# Antibody recognition of a Bacteroidales XRE family regulator

The target was an XRE family transcriptional regulator from Bacteroidales.

Target sequence: MTITQDGINITKRFFEAIEILRLDKYIRGVQTFTRNHGINYWNMMTIRKEPDKHILKPEYILWLCDDYNISLEWIMNGNGMFYKSKHNHD

Starting antibody Fv, numbered sequentially along each chain: VH: EVQLVESGGGLVQPGGSLRLSCAASGFTITSYAIHWVRQAPGKGLEWVAATFIDLGESTYADSVKGRFTISADTSKNTAYLQMNSLRAEDTAVYYCARPSKETKGALAYWGQGTLVTVSS VL: DIQMTQSPSSLSASVGDRVTITCRASQSIDNDLAWYQQKPGKAPKLLIYSASNLQSGVPSRFSGSRSGTDFTLTISSLQPEDFATYYCQQILGTITFGQGTKVEIK

Predicted complex (target, then binder):
């Protein structure tokens, strides 16, 4: 199965987001997220190592963004602020 | 052919240290998680530790945390288990193992094991 | 930590018998369970991964199944080479093995 460059880039930003959360001291690493959601850690690390060969489940993106107030637009296309603002405006 | 060969086991006194080696062939050691699993004589299997060498991420069982450390020499395609502050209950055959890509973390390949005896 | 309770600890069986071994997880682990066979003096051998997927080269008389947190390894017709100790392993996060089940000749 061939994963598009957009898919690869979204997966890479997902793991970049985890690194940012770790550096901001919200989490210890990938295991914090996988434990909280009952996700197989070893399979998640396989996705991280080979984003061109393994599809990231879209609900993982949703859960990460909801857990830590991360901008979905930042994950999906790299635009805007990493964290959502306190007050969303039109 | 995928192979994992452990070495460095032996007799050591309580409080001592020992370094085990896991030499890999037929694959690049940075491509898979490398696990250590031990088995005390006549007992069951106990997972000890694992690492993703290329990511620098390691995890340890609570029973060995702070005493055991995984490292690697990628130029030798070899992982190491540094065991410090050894106790009698660390006496076991130590295996290194790795998954395959489709087994989702289950350990498809194992070495032959190396015996560590901690005794006065 | 997720505890794996494996039963029975040993059993005696004859060639041709249907053998069933059970592991219970202390919490949900989805299908993240593997089964291993180990013969004396040898390293463990992977039989089943993801609860029910047969590893390459493993005979089809071996099968795995799940009901909630209960996992079962079945040998449909025991062969002489199947006398061994069997372990389950949860692999959701930090890994734990069951205590093992020794299958002995009757």
């Amino acid at each position: 199965m061939t994963i598009t460059q957009d898919g690869i880039n979204i997966t890479k930003r997902f793991f970049e987001a985890i690194e940012i959360l770790r550096l901001d001291k919200y989490i210890r690493g990938v295991q914090t997220f996988t434990r909280n959601h009952g996700i197989n850690y070893w399979n998640m690390m396989t996705i991280r190592k080979e984003p061109d060969k393994h599809i990231l489940k879209p609900e993982y993106i949703l859960w990460l963004c909801d857990d830590y107030n991360i901008s979905l637009e930042w994950i999906m296309n790299g635009n805007g602020m990493f964290y959502k603002s306190k007050h969303n405006h039109d | 052919e995928v192979q994992l060969v452990e070495s460095g086991g032996g007799l050591v006194q309580p409080g001592g240290s020992l370094r085990l080696s896991c030499a890999a062939s037929g694959f690049t050691i940075t491509s898979y998680a490398i696990h250590w699993v031990r088995q005390a004589p006549g007992k069951g299997l106990e997972w000890v530790a694992a690492t993703f060498i290329d990511l620098g991420e390691s995890t340890y069982a609570d029973s060995v945390k702070g005493r055991f450390t995984i490292s690697a020499d990628t130029s030798k395609n070899t992982a190491y288990l540094q065991m410090n502050s050894l106790r009698a209950e660390d006496t076991a055959v130590y295996y290194c193992a790795r998954p395959s890509k489709e087994t989702k973390g289950a350990l498809a390949y194992w070495g032959q094991g190396t015996l560590v005896t901690v005794s006065s | 930590d997720i505890q794996m309770t494996q039963s029975p600890s040993s059993l005696s069986a004859s060639v041709g018998d249907r053998v069933t071994i059970t592991c219970r997880a202390s919490q949900s682990i989805d299908n993240d369970l593997a089964w291993y066979q180990q013969k004396p003096g040898k390293a463990p051998k992977l039989l089943i991964y993801s609860a029910s997927n047969l590893q390459s080269g493993v005979p089809s008389r071996f099968s795995g199944s799940r009901s909630g947190t209960d996992f079962t390894l079945t040998i449909s017709s025991l062969q002489p080479e199947d006398f061994a100790t069997y372990y389950c392993q949860q692999i959701l996060g930090t890994i734990t093995f069951g205590q093992g089940t020794k299958v002995e000749i009757k």

All structures and binding outcomes described here were computed, and none was measured by experiment.

## Step 1: VL D32M + L92G

VL D32 hydrogen-bonded to target N40, while VL L92 lay against target I39 and paired backbones with Y41. The swaps were predicted to be severely detrimental to binding, so the starting design remained the baseline. No reliable complex emerged. Loss of the polar contact, a loop loosened by glycine, or both may have been responsible.

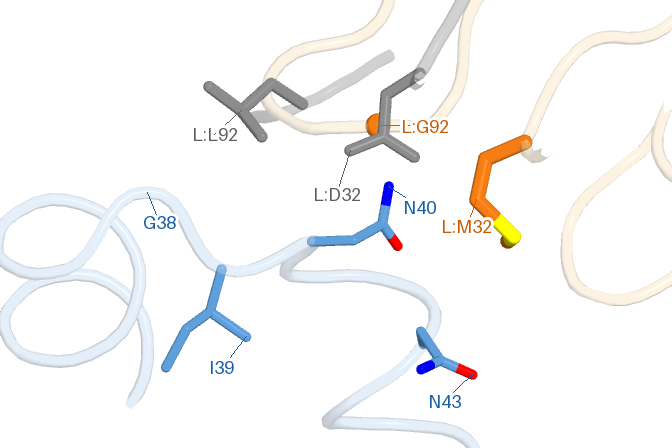
VL L92G + D32M near target G38, I39, N40 and N43, with old side chains gray, new ones orange and target residues blue. Each close-up shows one of several predicted models, with close polar atoms joined by dashes; some don't hold up in repeat predictions, and the text doesn't count them.

## Step 2: VH G105P + VL L92Y

VH G105 only grazed target W42, and VL L92 rested on target I39. The computed binding call was a gain, and the pair became the baseline. Proline packed against W42. Tyrosine covered target G38, I39 and N40, hydrogen-bonded to the G38 backbone and kept the backbone pairing with Y41. VH W47 and T59 also met target W42 as VH A33 withdrew, and VH K104 replaced K101 as the salt-bridge partner of target E50. Fuller packing probably helped, although neither swap was tested alone.

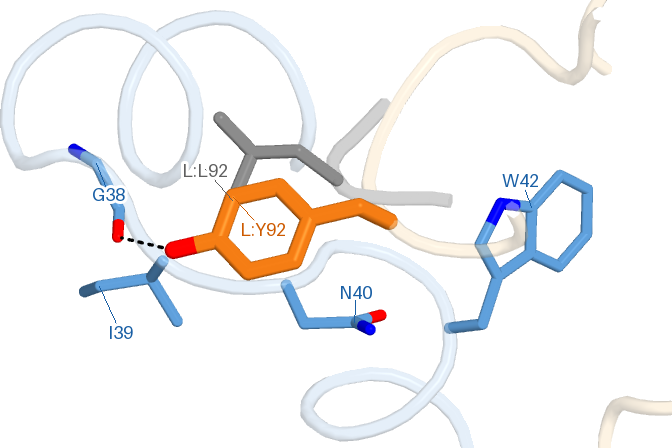
VL L92Y beside target G38, I39, N40 and W42.

## Step 3: VH Y32V + VL Y92F

VH Y32 brushed target K49, and the VL Y92 side chain hydrogen-bonded to the backbone of target G38. In this variant, modelled binding was about as strong as in the baseline, which was retained. Phenylalanine preserved the packing and backbone pairing, and valine stayed peripheral. The hydroxyl of VL Y92 therefore appeared dispensable.

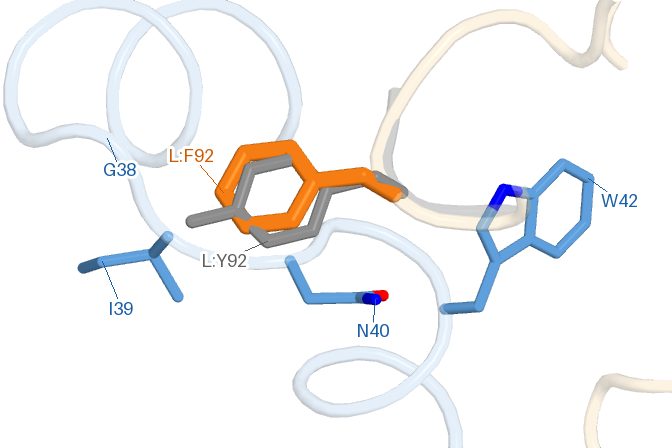
VL Y92F with target G38, I39, N40 and W42.

## Step 4: VH K104N + VL T94H

VH K104 lay against target T46 and formed a salt bridge with E50, whereas VL T94 scarcely reached target Q31. The prediction read as a large loss for binding, and the pair was dropped. The variant had no dependable pose. Removing the positive charge was a plausible cause, but the histidine could not be ruled out.

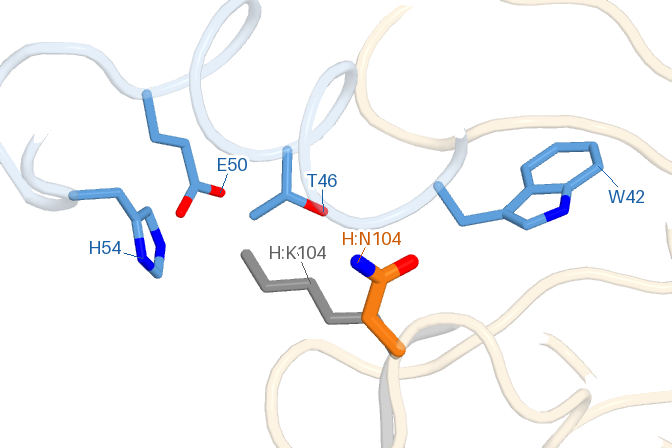
VH K104N, overlaid on the earlier design's pose, with target W42, T46, E50 and H54.

## Step 5: VL Y92T + I95V

VL Y92 spanned target G38 to N40, and VL I95 touched target W42. Relative to the baseline, the swaps were predicted to be roughly neutral, and they were not kept. Threonine retained only the backbone pairing with target Y41, valine still reached W42, and the VL G93 backbone gained a hydrogen bond to target Q31. A ring at VL 92 seemed unnecessary, though the new bond may have offset its loss.

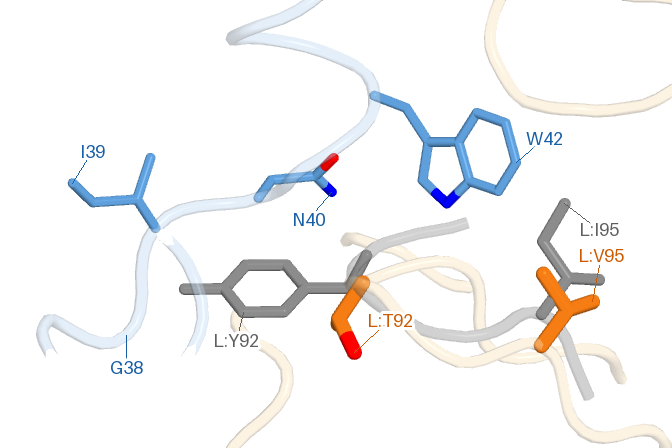
VL Y92T + I95V near target G38, I39, N40 and W42.

## Step 6: VH S31N + P105L

VH S31 skimmed target K49, and VH P105 sat against target W42. The predicted result was a large loss, leaving the baseline unchanged. No credible bound structure was obtained, so contacts offered no explanation. Leucine may have fitted poorly beside the tryptophan, but its effect was not separated from that of the asparagine.

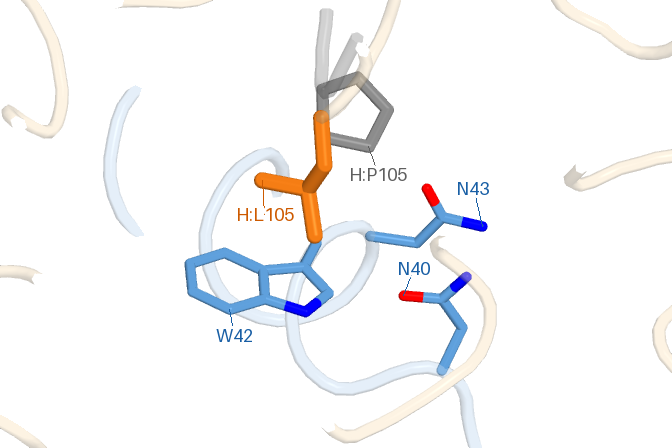
VH P105L, superimposed on the earlier design's pose, with target N40, W42 and N43.

## Step 7: VH F52Y + K104G

VH F52 contacted target Y41, W42, M45 and K49, while VH K104 engaged target T46 and E50. Binding was computed to be far weaker than in the baseline, and the variant was discarded. It could not be placed on the target with confidence. An added hydroxyl might have been costly in a largely nonpolar contact, while glycine removed a charge and could have loosened its loop.

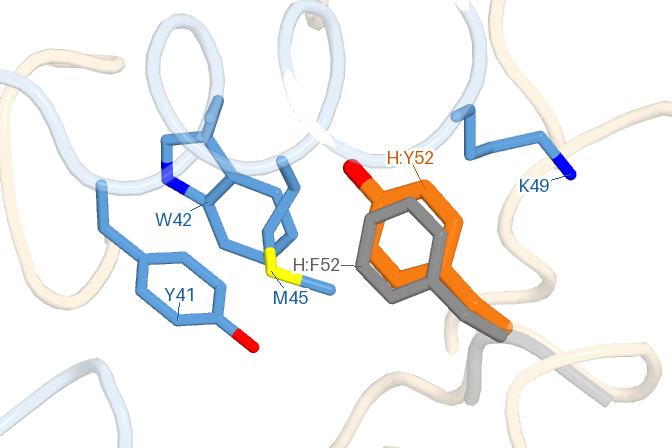
VH F52Y among target Y41, W42, M45 and K49.

## Step 8: VL I91N + G93D

VL I91 touched target W42 and bonded through its backbone to N40, while VL G93 made a backbone hydrogen bond to target W42. The prediction pointed to a gain for binding, and both swaps entered the baseline. Aspartate formed a salt bridge with target R35 and a hydrogen bond to Q31. Asparagine kept the backbone bond but gave up the packing, and the VL T94 backbone now bonded to target W42. The new polar contacts were the likeliest source of the gain.

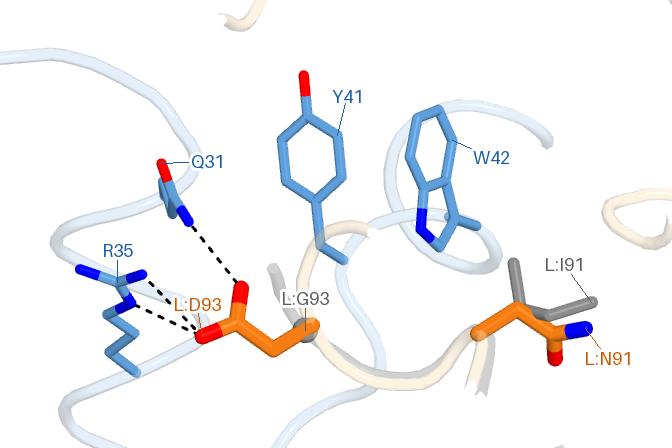
VL G93D + I91N with target Q31, R35, Y41 and W42.

## Step 9: VH Y32Q + VL D93F

VH Y32 lay at the fringe of target K49, and VL D93 held target Q31 and R35. The pair was expected to be detrimental to binding and was set aside. Glutamine made no persistent contact, and phenylalanine settled against target G38 instead. That nonpolar contact apparently could not replace a salt bridge and a hydrogen bond.

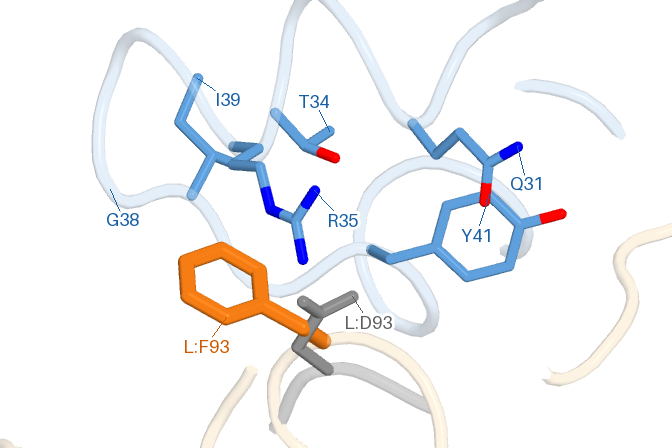
VL D93F near target Q31, R35, G38 and their neighbours.

## Step 10: VH L55I + VL D93N

VH L55 leaned on target R48 and K49, while VL D93 paired with target R35 and Q31. The computed call was a loss, and the baseline stood. Isoleucine reached only R48, and asparagine made just glancing contacts. Since asparagine resembles aspartate in size but is neutral, the result suggested that charge mattered, although the reduced VH packing may have contributed.

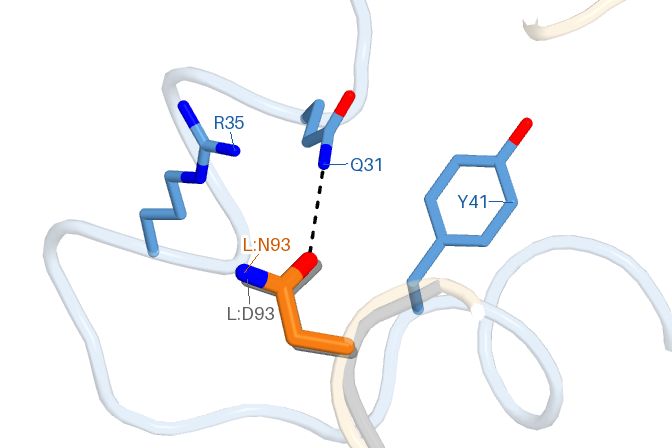
VL D93N beside target Q31, R35 and Y41.

## Step 11: VH L107F + VL T94L

VH L107 had no lasting contact with the target, and VL T94 offered a backbone hydrogen bond to target W42. In this variant, predicted binding was stronger than in the baseline, and both swaps were carried forward. Leucine kept that bond and added packing against target Q31 and Y41, while VH D54 gained packing on target K49. The larger nonpolar side chain at VL 94 probably buried more surface. VH F107 made no steady contact, so any contribution from it was presumably indirect.

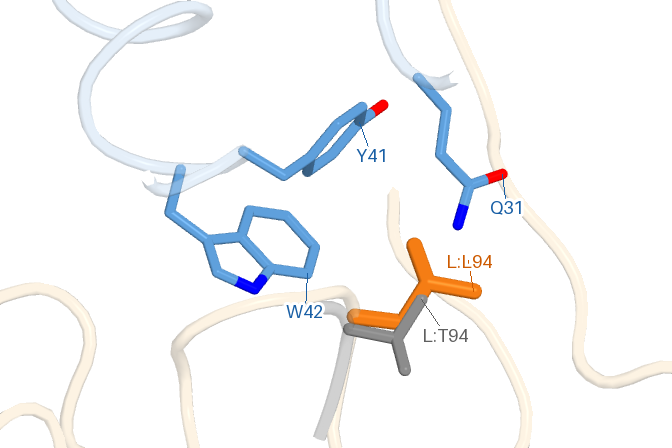
VL T94L with target Q31, Y41 and W42.

## Step 12: VH T30K + VL L94M

The VH T30 backbone bonded to target K49, and VL L94 lay against target Q31 and Y41. The modelled effect on binding was negligible, and neither swap was adopted. Both positions kept their backbone hydrogen bonds, and methionine still covered Y41, though not Q31. Those surviving contacts seemed sufficient, even with the bond from VH T59 to target Y41 gone.

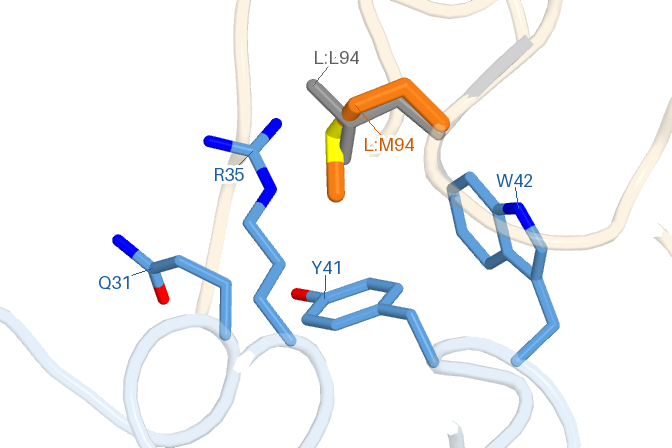
VL L94M near target Q31, R35, Y41 and W42.

## Step 13: VL N91S + D93E

VL N91 bonded through its backbone to target N40, and VL D93 engaged target Q31 and R35. The swaps were predicted to impair binding relative to the baseline, which was kept. Serine preserved the backbone bond, but glutamate hardly met R35, and several VH contacts shifted. Negative charge alone was apparently insufficient: one extra methylene may have carried the carboxylate out of position.

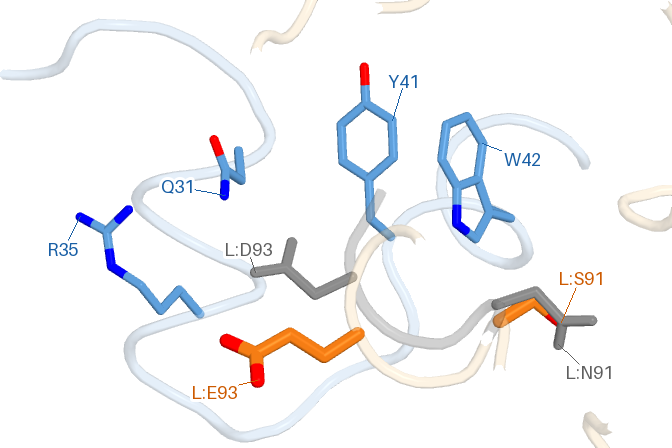
VL D93E + N91S beside target Q31, R35, Y41 and W42.

## Step 14: VH D54F + K104S

VH D54 formed a salt bridge with target K49, while VH K104 by now only skirted target T46, E50 and H54. The computed verdict was a large loss, and the pair was rejected. Phenylalanine touched K49 without pairing with its charge, VH F52 lost contact with that lysine, and serine grazed T46. The broken salt bridge was the most visible explanation, yet replacement of VH K104 had also accompanied the large losses in steps 4 and 7.

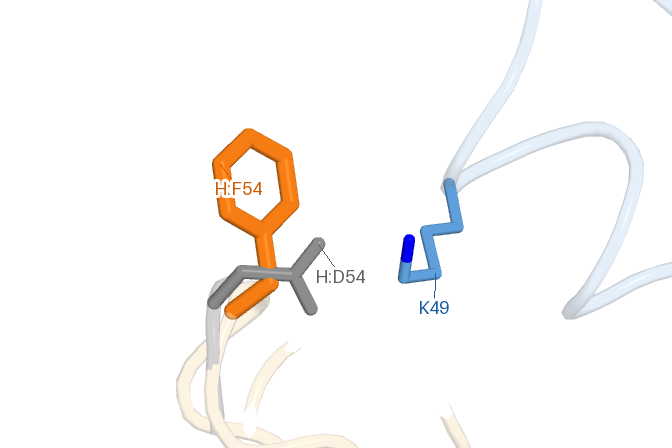
VH D54F next to target K49.

## Step 15: VH Y32R + F52E

VH Y32 was marginally in touch with target K49, and VH F52 packed against target W42, M45 and K49. Modelled binding was weaker than in the baseline, so the variant was not retained. Arginine remained peripheral, while glutamate traded the ring's packing for a salt bridge to K49. The tryptophan and methionine probably needed a nonpolar partner more than the lysine needed another acid.

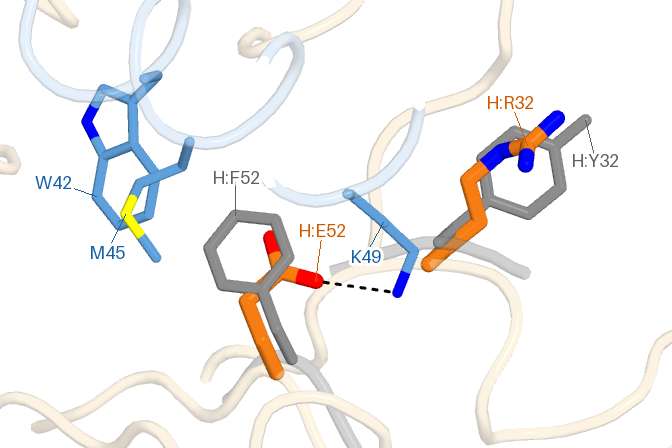
VH F52E + Y32R with target W42, M45 and K49.

## Step 16: VH S31E + P105F

VH S31 lightly touched target K49, and VH P105 rested on target W42. The prediction amounted to little change in binding, and the baseline stayed. Glutamate formed no salt bridge, while phenylalanine packed against target W42 and N43. Tolerance of this ring suggested that bulk alone did not explain step 6, where side-chain shape or the accompanying swap may have mattered.

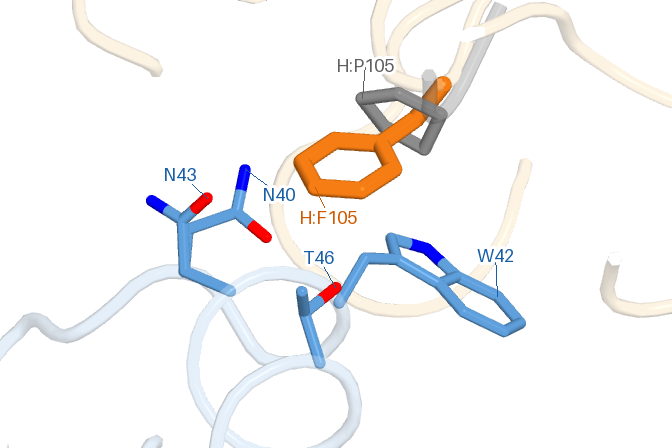
VH P105F among target N40, W42, N43 and T46.

## Step 17: VH P105G + VL D93P

VH P105 contacted target W42, and VL D93 bonded to target Q31 and R35. The pair was predicted to be highly detrimental to binding and was not kept. No trustworthy pose resulted. Because the starting design had accommodated VH G105, suspicion fell more on VL P93, which lacked both the carboxylate and a backbone NH and may have distorted the loop.

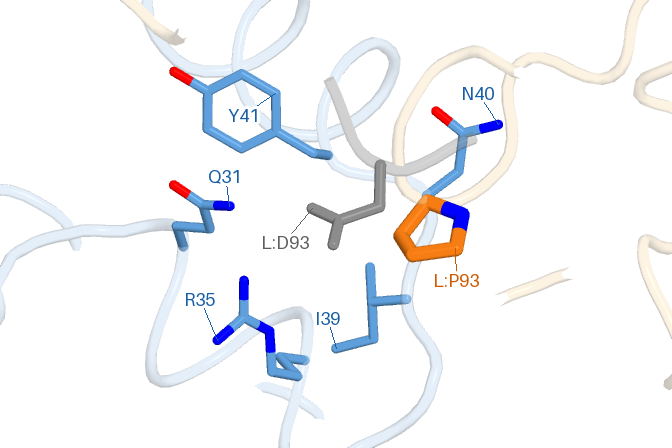
VL D93P near target Q31, R35, I39, N40 and Y41.

## The resulting design and the target's preferences

The best design came from step 11 and combined VH G105P + L107F with VL I91N + L92Y + G93D + T94L. It was predicted to bind far better than the starting antibody, with a confidently modelled interface.

Final sequence: VH: EVQLVESGGGLVQPGGSLRLSCAASGFTITSYAIHWVRQAPGKGLEWVAATFIDLGESTYADSVKGRFTISADTSKNTAYLQMNSLRAEDTAVYYCARPSKETKPAFAYWGQGTLVTVSS VL: DIQMTQSPSSLSASVGDRVTITCRASQSIDNDLAWYQQKPGKAPKLLIYSASNLQSGVPSRFSGSRSGTDFTLTISSLQPEDFATYYCQQNYDLITFGQGTKVEIK

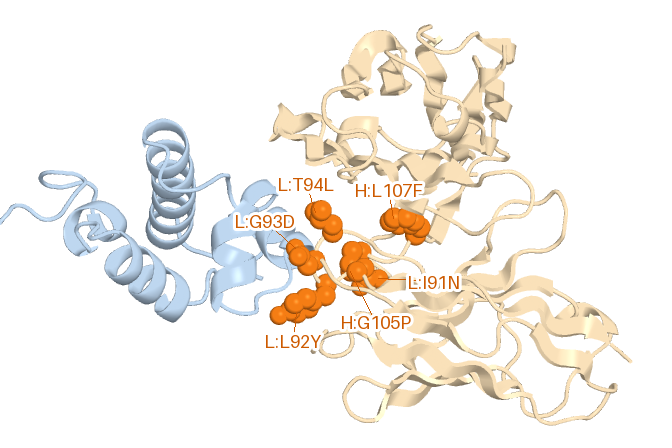
The whole final complex, with the target pale blue, the binder pale orange and side chains that differ from the start as orange spheres.

The predictions favored a largely nonpolar enclosure for target W42, built from VH H35, W47, A50, F52 and P105 with VL I95. Phenylalanine was the best residue tried at VH 52, while VH 105 accepted proline or phenylalanine and VL 95 accepted isoleucine or valine.

Around this core, they favored acids facing the target's basic residues: VL D93 at R35, VH D54 at K49 and VH E57, which was never varied, at R48. At VL 93, both the charge and the short reach of aspartate appeared to matter. Leucine or methionine at VL 94 covered target Y41, whereas VL 92 paired with that residue through its backbone and tolerated tyrosine, phenylalanine or threonine.

The predictions argued against replacing VL D93, VH D54 or VH K104, adding polarity at VH 52, or removing VL D32 while placing glycine at VL 92. Leucine at VH 105 was also suspect. Since every step changed two residues, each of these preferences remained an inference from paired swaps.